Binder replacements against bacterial pyruvate kinase

The target is pyruvate kinase from Bacteria, shown here as a sequence that may be one domain of it.
Target sequence: MPSIQKQIIHHAISKCKIVITATQMLDSMIHNPRPTRAEASDVANAIFDGSDALMLSGETAIGTYPIQVVQTMERIILDAESHRTEWGLQRPMNSFGTKEDAIATTQAARELAEDRKASAIAVFTRSGRTARYMSNARPAVPILAFTPEEVTYRQMAFLWGVEPQWIPMAHSVEEMIQHVERVLVTSGRIPRGEQVVLVASLPIGAMGPANFTLLHTIN
Starting binder, the first template: HRPIGAVLFLRAESRDRLDELVDRLAEALRLVRAEGDGKVLVLFMRDDHVARVPVDVDADMTDDELRAAARAAVERGFDLLDEQERQ

The predicted pose of the binder on its target:
Amino acid sequence: MPSIQKQIIHHAISKCKIVITATQMLDSMIHNPRPTRAEASDVANAIFDGSDALMLSGETAIGTYPIQVVQTMERIILDAESHRTEWGLQRPMNSFGTKEDAIATTQAARELAEDRKASAIAVFTRSGRTARYMSNARPAVPILAFTPEEVTYRQMAFLWGVEPQWIPMAHSVEEMIQHVERVLVTSGRIPRGEQVVLVASLPIGAMGPANFTLLHTIN
Amino acid sequence: HRPIGAVLFLRAESRDRLDELVDRLAEALRLVRAEGDGKVLVLFMRDDHVARVPVDVDADMTDDELRAAARAAVERGFDLLDEQERQ
């Protein structure tokens, strides 16, 4: 069962359309009752950038001040939302293209998974950004999020509907598929012969937005 | 006929980057070939225009045939975007 703490965070995310995108934003609160000024600014900037949710790291949520962390995040979110219309007009319009590409790609993945009755959507992501956008699309199937980065692996545990997995770095889509299959088949999570929708950025390894979906049959 | 097996979004800002777009699409076509017969739906985006180009992939296509199909699709995408700008 997920922890009571994780269920509380999931409820807060589901009732708020604010995106949690960086779990290090409040890392200093693991051992301190207040955030740094830089951390408070990072949360506010995520709101102004149009993020749909903010996510605390697992380490921050387990730290000494978990209630104060949630209260601090809520206060920063409320402050940023009260100024959102004033500040939103100052942002360059070309910055939305990258987010729109990832939103379109994850919505295409949801539709493909539904149309083809895929067993899951498998997201390959280094930063967790694609997993966040995929979570926000609210697909009817599980989201299996694969990352070579241990920090991202732990951060993704708090995203709605996401089951994080840690895999080795991949330098091609074929290598990424091999790592994903090894995890899914060894664990028995997806039987051989079932299909998943893969979501990734091409080229693999670049930090660009997700742009590719693929219906893949697990071997 | 063939069901969609992949969707690829490509920013087609300039023909100066045609070879890069061909490389990206050829990679997607190879991945669909590995799954068997299928279709890649490519969405070429420039400014506020989108051109949709479906590409059929057969499991027995060679790498050279896939690259030729990718080049034809990228050129078609630019042609469609150019036509939309004239409207």
Nothing here was tested in a laboratory: the structures are computed, and each effect on binding is read from a structure prediction model's confidence in the interface.

1. The first candidate carries L43V, on strand 2 of the binder. L43V is predicted to render the binder far less sticky toward the target, so the template stays as it is. L43 has no steady contact with the target, and with V43 the model no longer settles on a believable complex. The contacts do not explain so large a loss. Valine is smaller than leucine, which may matter within the binder itself, but that is only a guess.

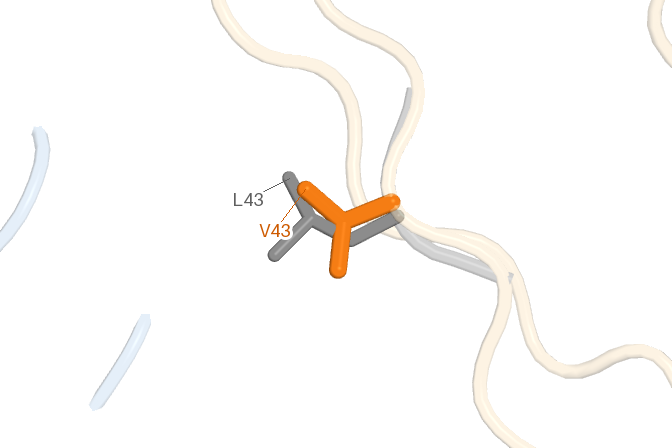
L43V, with the old side chain in gray and the new one in orange, laid onto the earlier design's pose; target residues would be blue, but none is close enough to be drawn. Only one of the repeated predictions is pictured each time, with dashes for its possible hydrogen bonds; some don't hold up in repeat predictions, and the text doesn't count them.

2. The next candidate carries F9N, on strand 1 of the binder. As a result of F9N, predicted affinity increases, and N9 joins the template. F9 lies against the target's A104, T105, A108 and N211, and its backbone pairs with that of N211. N9 keeps the backbone pairing and the contact with N211, and adds a hydrogen bond to T105. A likely reason is polarity: asparagine can bond with the polar residues here, which phenylalanine's ring cannot do.

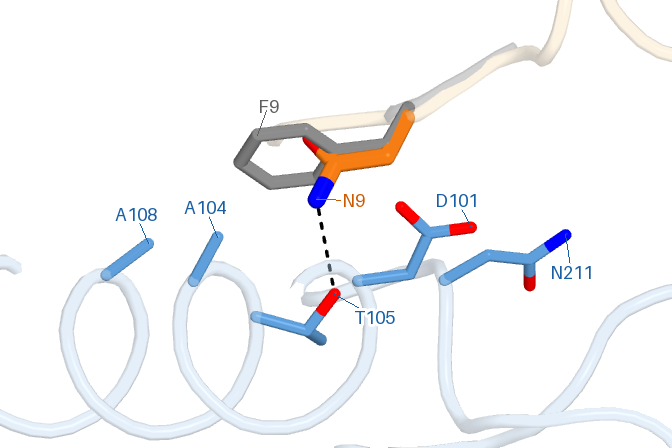
F9N beside the target's D101, A104, T105, A108 and N211.

3. This candidate carries E35Y, on helix 1 of the binder. E35Y likely disfavors complex formation, and the predicted drop is large; E35 stays. The glutamate side chain hydrogen-bonds to the target's H216 and to the backbone of T217, and it also rests against H216. With Y35 the model finds no dependable placement for the binder. Tyrosine is bulkier and has no negative charge, so it probably cannot stand in for glutamate here.

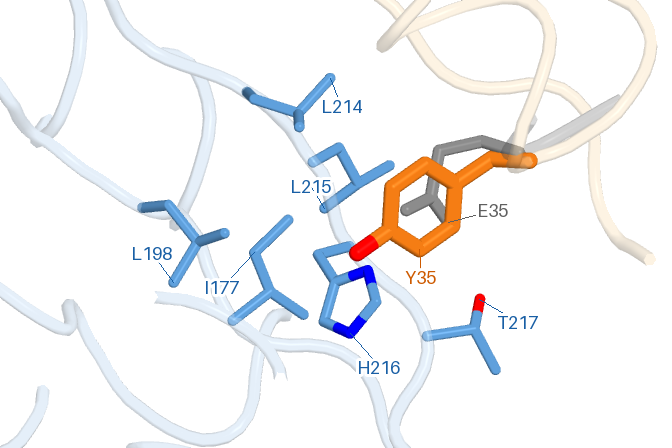
E35Y, laid onto the earlier design's pose, near the target's I177, L198, L214, L215, H216 and T217.

4. Here the replacement is M45R, on strand 2 of the binder. Should the binder carry M45R, its affinity for the target is predicted to hold steady, and the template keeps M45. The methionine only grazes the target's D101, whereas R45 forms salt bridges with both E100 and D101. The opposite charges match well, yet the prediction does not improve. One possible reason is that the binder's R11 already forms a salt bridge with D101.

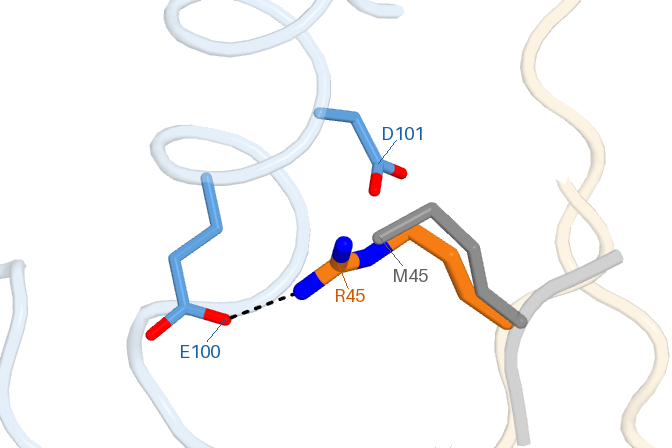
M45R beside the target's E100 and D101.

5. The candidate carries V7I, in the middle of strand 1. V7I vs. the template (predicted binding): a large advantage to the template, which keeps V7. Valine touches the target's A108, and its backbone hydrogen-bonds to T213. Isoleucine shows the same contacts, but the whole binder shifts in its modelled position. The contact list therefore does not account for the loss; the extra bulk of isoleucine may be what this close-packed strand cannot absorb.

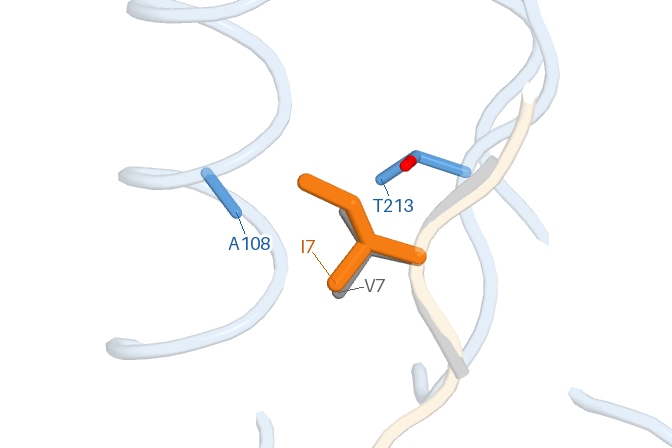
V7I beside the target's A108 and T213.

6. The replacement is L31R, on helix 1 of the binder. In terms of predicted binding, L31R is a large step backward from the template, and L31 remains. Leucine sits against the target's V173 and F212, both nonpolar. With R31 the model offers no trustworthy complex. The likely problem is a long, charged side chain placed where the target's surface is greasy.

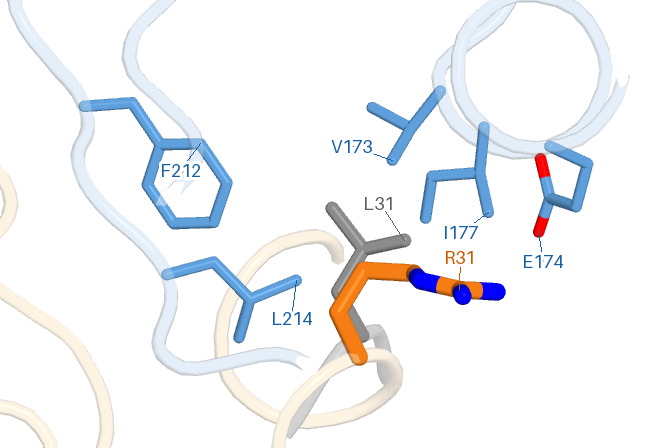
L31R near the target's V173, E174, I177, F212 and L214.

7. Two replacements arrive together, I4Y/L8I, in the loop before strand 1 and on the strand itself. The pair is predicted to render the binder less sticky toward the target, and neither is kept. I4 gives a backbone hydrogen bond to the target's R116; Y4 loses it and only brushes L112 and R116. L8 rests on N211 and F212, while I8 keeps only F212. The binder's unchanged A6 also loses its contact with F212. These losses fit the result, but the two replacements cannot be judged separately.

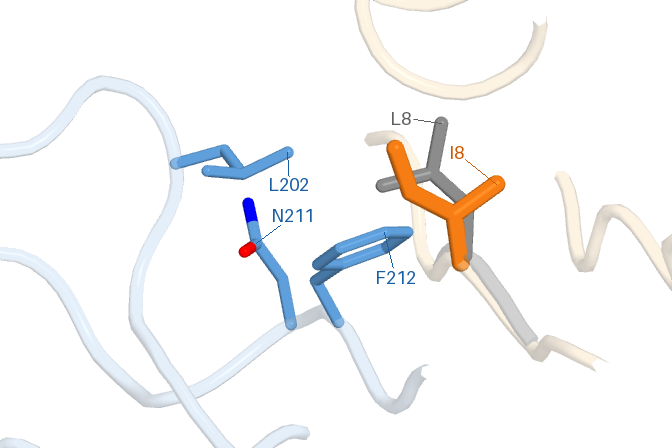
L8I, one of the two replacements, beside the target's L202, N211 and F212.

8. This candidate carries E27N, on helix 1 of the binder. As a result of E27N, predicted affinity decreases sharply, and E27 stays in the template. The glutamate only lightly touches the target's V173 and L202, and with N27 no reliable complex emerges. Asparagine is shorter and uncharged, but contacts this slight do not explain so large a drop.

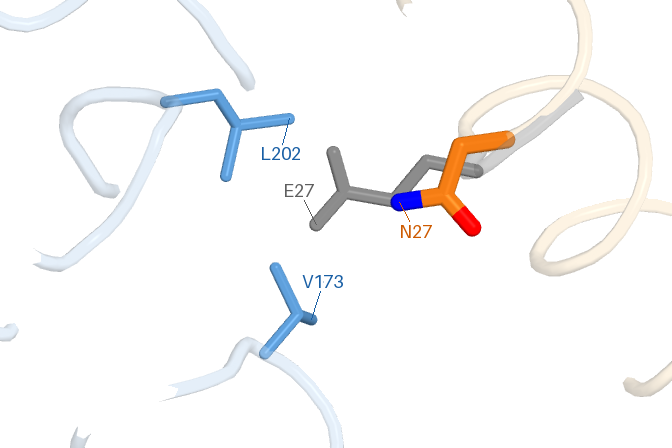
E27N near the target's V173 and L202.

9. The replacement is G5R, in the loop leading into strand 1. G5R likely favors complex formation, and R5 joins N9 in the template. The backbone pairing with the target's L215 survives the change. The new side chain adds a hydrogen bond to the backbone of L215 and rests against that residue. It also comes near R116, which carries the same charge. Glycine has no side chain to offer, so the added contacts probably outweigh that repulsion.

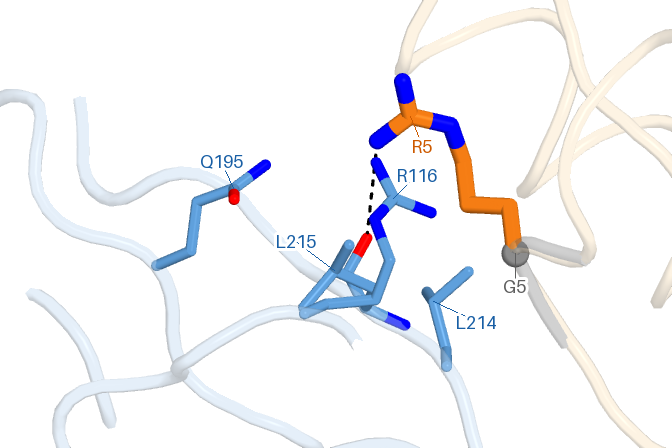
G5R beside the target's R116, Q195, L214 and L215.

10. The candidate carries E65D, on helix 2 of the binder. Should the binder carry E65D, its affinity for the target is predicted to hold steady, and the template keeps E65. Neither side chain has a steady contact with the target. Both are negatively charged and differ only in length, so a small effect is unsurprising.

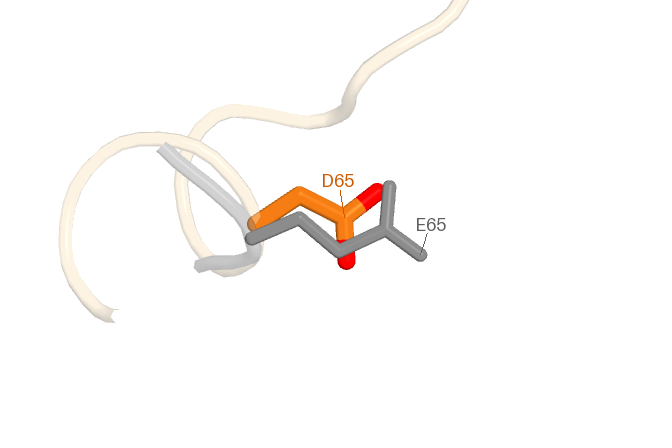
E65D, with no target residue close enough to be drawn.

11. Position 35 returns with E35Q. E35Q vs. the template (predicted binding): advantage to the template, so E35 stays again. Glutamine keeps the hydrogen bonds to the target's H216 and to the backbone of T217, and even gains contact with T217. Elsewhere, the binder's R5 no longer rests on L215. Glutamine is nearly the same size as glutamate but neutral, so the missing negative charge is a plausible cause.

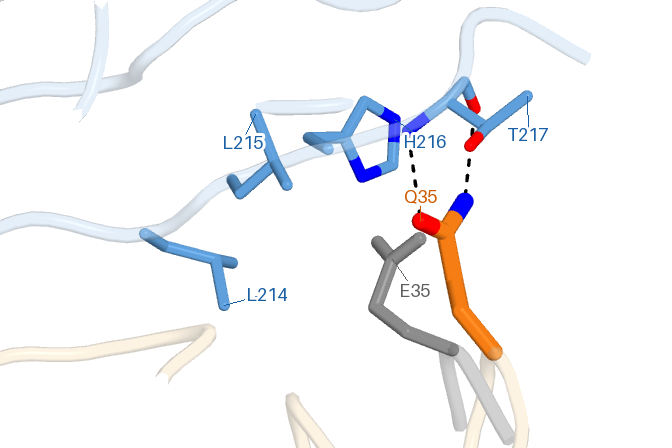
E35Q beside the target's L214, L215, H216 and T217.

12. Position 5 is tried again, now with R5K. In terms of predicted binding, R5K is neither a gain nor a loss relative to the template, which keeps R5. Lysine retains the backbone pairing with the target's L215 but loses the side chain's hydrogen bond and its packing there. It is also no longer noted close to R116. Less repulsion may offset the lost contacts, though the model does not settle this.

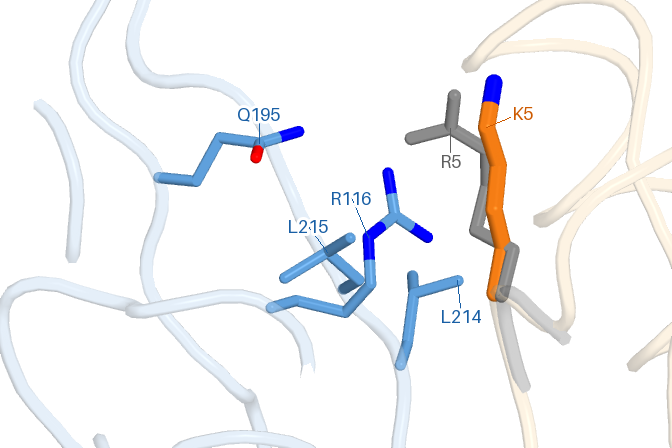
R5K beside the target's R116, Q195, L214 and L215.

13. This candidate carries A6V/L8I, two replacements on strand 1. The pair is predicted to render the binder far less sticky toward the target, and both are dropped. A6 sits on the target's F212 and L214, and L8 on N211 and F212. With both changed, the model loses its confident placement. Valine is larger than alanine and may crowd the strand, but the pair leaves the blame unassigned.

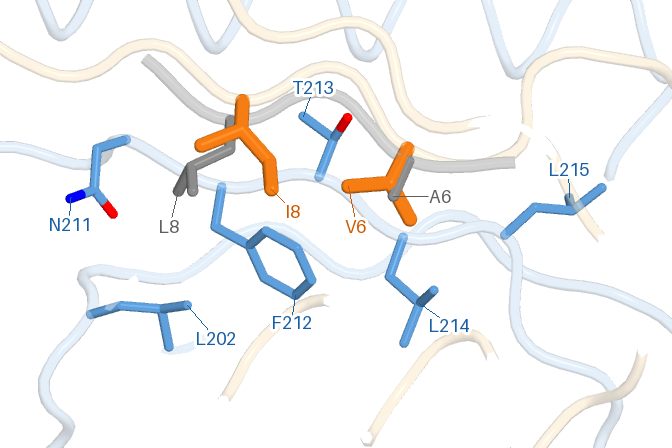
A6V/L8I, laid onto the earlier design's pose, near the target's L202, N211, F212, T213, L214 and L215.

14. The next pair is R24S/A28L, both on helix 1 of the binder. As a result of R24S/A28L, predicted affinity decreases greatly, and the template keeps R24 and A28. R24 lies along the target's L202 and P203, which the much shorter S24 scarcely reaches. L28 still rests on F212, as A28 does, but the binder's A6 loses its own contact with F212. Lost reach at position 24 and added bulk at position 28 could each contribute.

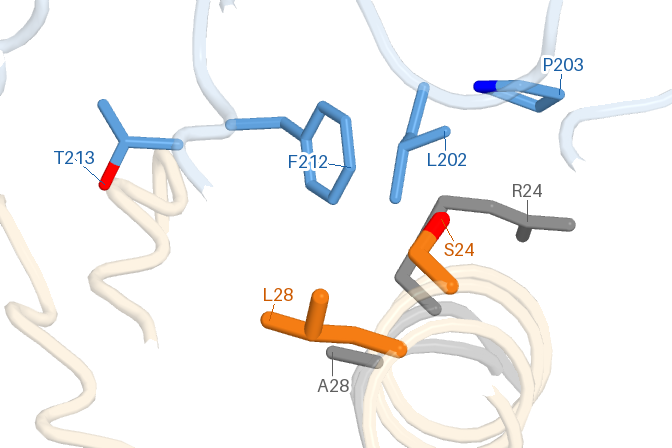
R24S/A28L beside the target's L202, P203, F212 and T213.

15. The replacement is D47G, in a loop of the binder. D47G likely leaves complex formation unaffected, and D47 stays in the template. Aspartate makes only a fleeting contact with the target's M93, and glycine makes none. With so little at stake, an unchanged prediction is reasonable.

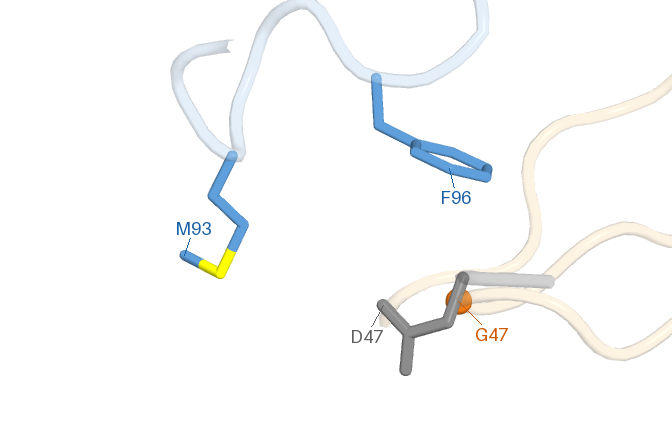
D47G near the target's M93 and F96.

16. Position 6 is tested alone with A6D, on strand 1. Should the binder carry A6D, its affinity for the target is predicted to fall steeply, so A6 remains. Alanine nestles against the target's F212 and L214. With D6 no dependable complex is found. A negative charge facing two nonpolar residues, with nothing noted there to balance it, is the probable fault.

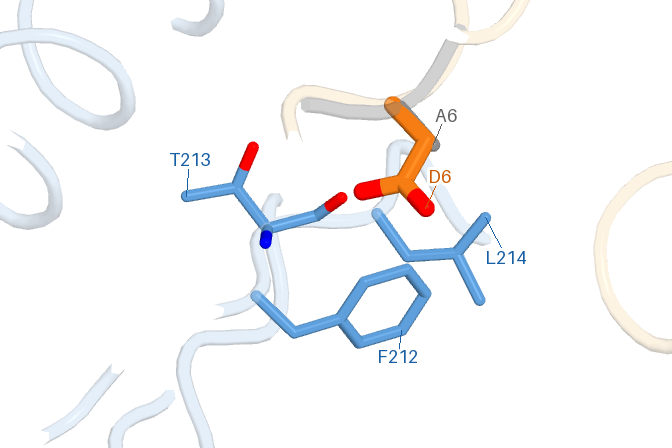
A6D, laid onto the earlier design's pose, near the target's F212, T213 and L214.

17. The last candidate combines L31A on helix 1 with M45R on strand 2. L31A/M45R vs. the template (predicted binding): advantage to the variant, and both replacements are carried forward. A31 touches the target's V173, F212 and L214 only lightly, where L31 packed on V173 and F212. R45 forms a salt bridge with D101, and the binder's E27 now rests on V173. M45R alone made no difference earlier, but that template still had G5, so the gain cannot be assigned to either replacement.

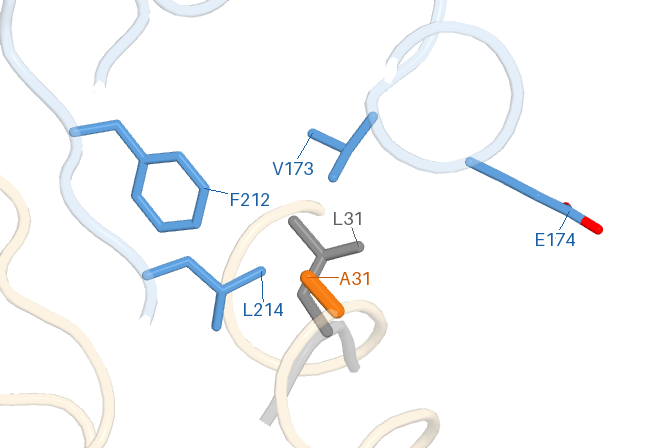
L31A, one of the two replacements, near the target's V173, E174, F212 and L214.

The overall best design is therefore the starting binder with G5R/F9N/L31A/M45R, and its predicted binding is far better than the start's.
Final binder: HRPIRAVLNLRAESRDRLDELVDRLAEALRAVRAEGDGKVLVLFRRDDHVARVPVDVDADMTDDELRAAARAAVERGFDLLDEQERQ

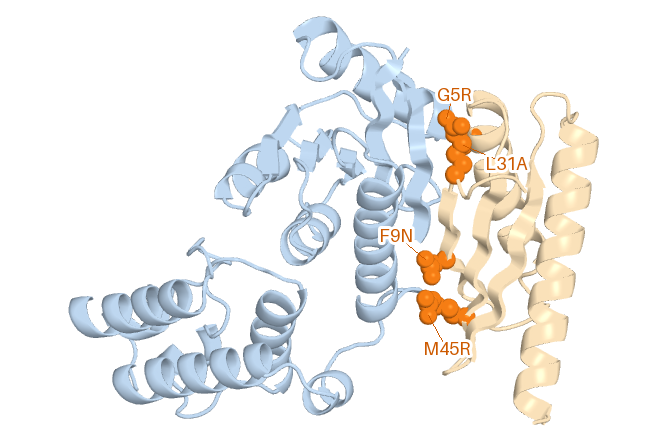
The whole final complex, with the target in pale blue, the binder in pale orange and the side chains that differ from the start as orange spheres.

What this target wants from a binder

The predictions favor a binder whose first strand runs along the target's N211 to L215, held by backbone hydrogen bonds, with helix 1 covering F212 and V173. On the strand, position 6 wants a small, nonpolar residue: aspartate fails alone, and valine fails in a pair. Position 7 favors valine over the slightly larger isoleucine. Leucine at position 8 looks safest, though isoleucine was only tried alongside other changes. Position 9 favors asparagine, which can bond with T105, over phenylalanine. Position 5 favors a long, positively charged side chain over glycine, with arginine and lysine about equal.

On the helix, position 35 wants glutamate: glutamine keeps its hydrogen bonds yet still scores worse, and tyrosine does much worse. Position 31 should avoid arginine's charge; alanine is acceptable there, at least together with R45. Arginine at 24 and alanine at 28 are best kept, although they were only changed together. E27 is also worth keeping, for reasons the contacts do not show.

Near D101, arginine at 45 is harmless alone and part of a favorable pair. Positions 47 and 65 tolerate the changes tried. L43 is a caution: a residue that does not touch the target can still matter greatly to the prediction.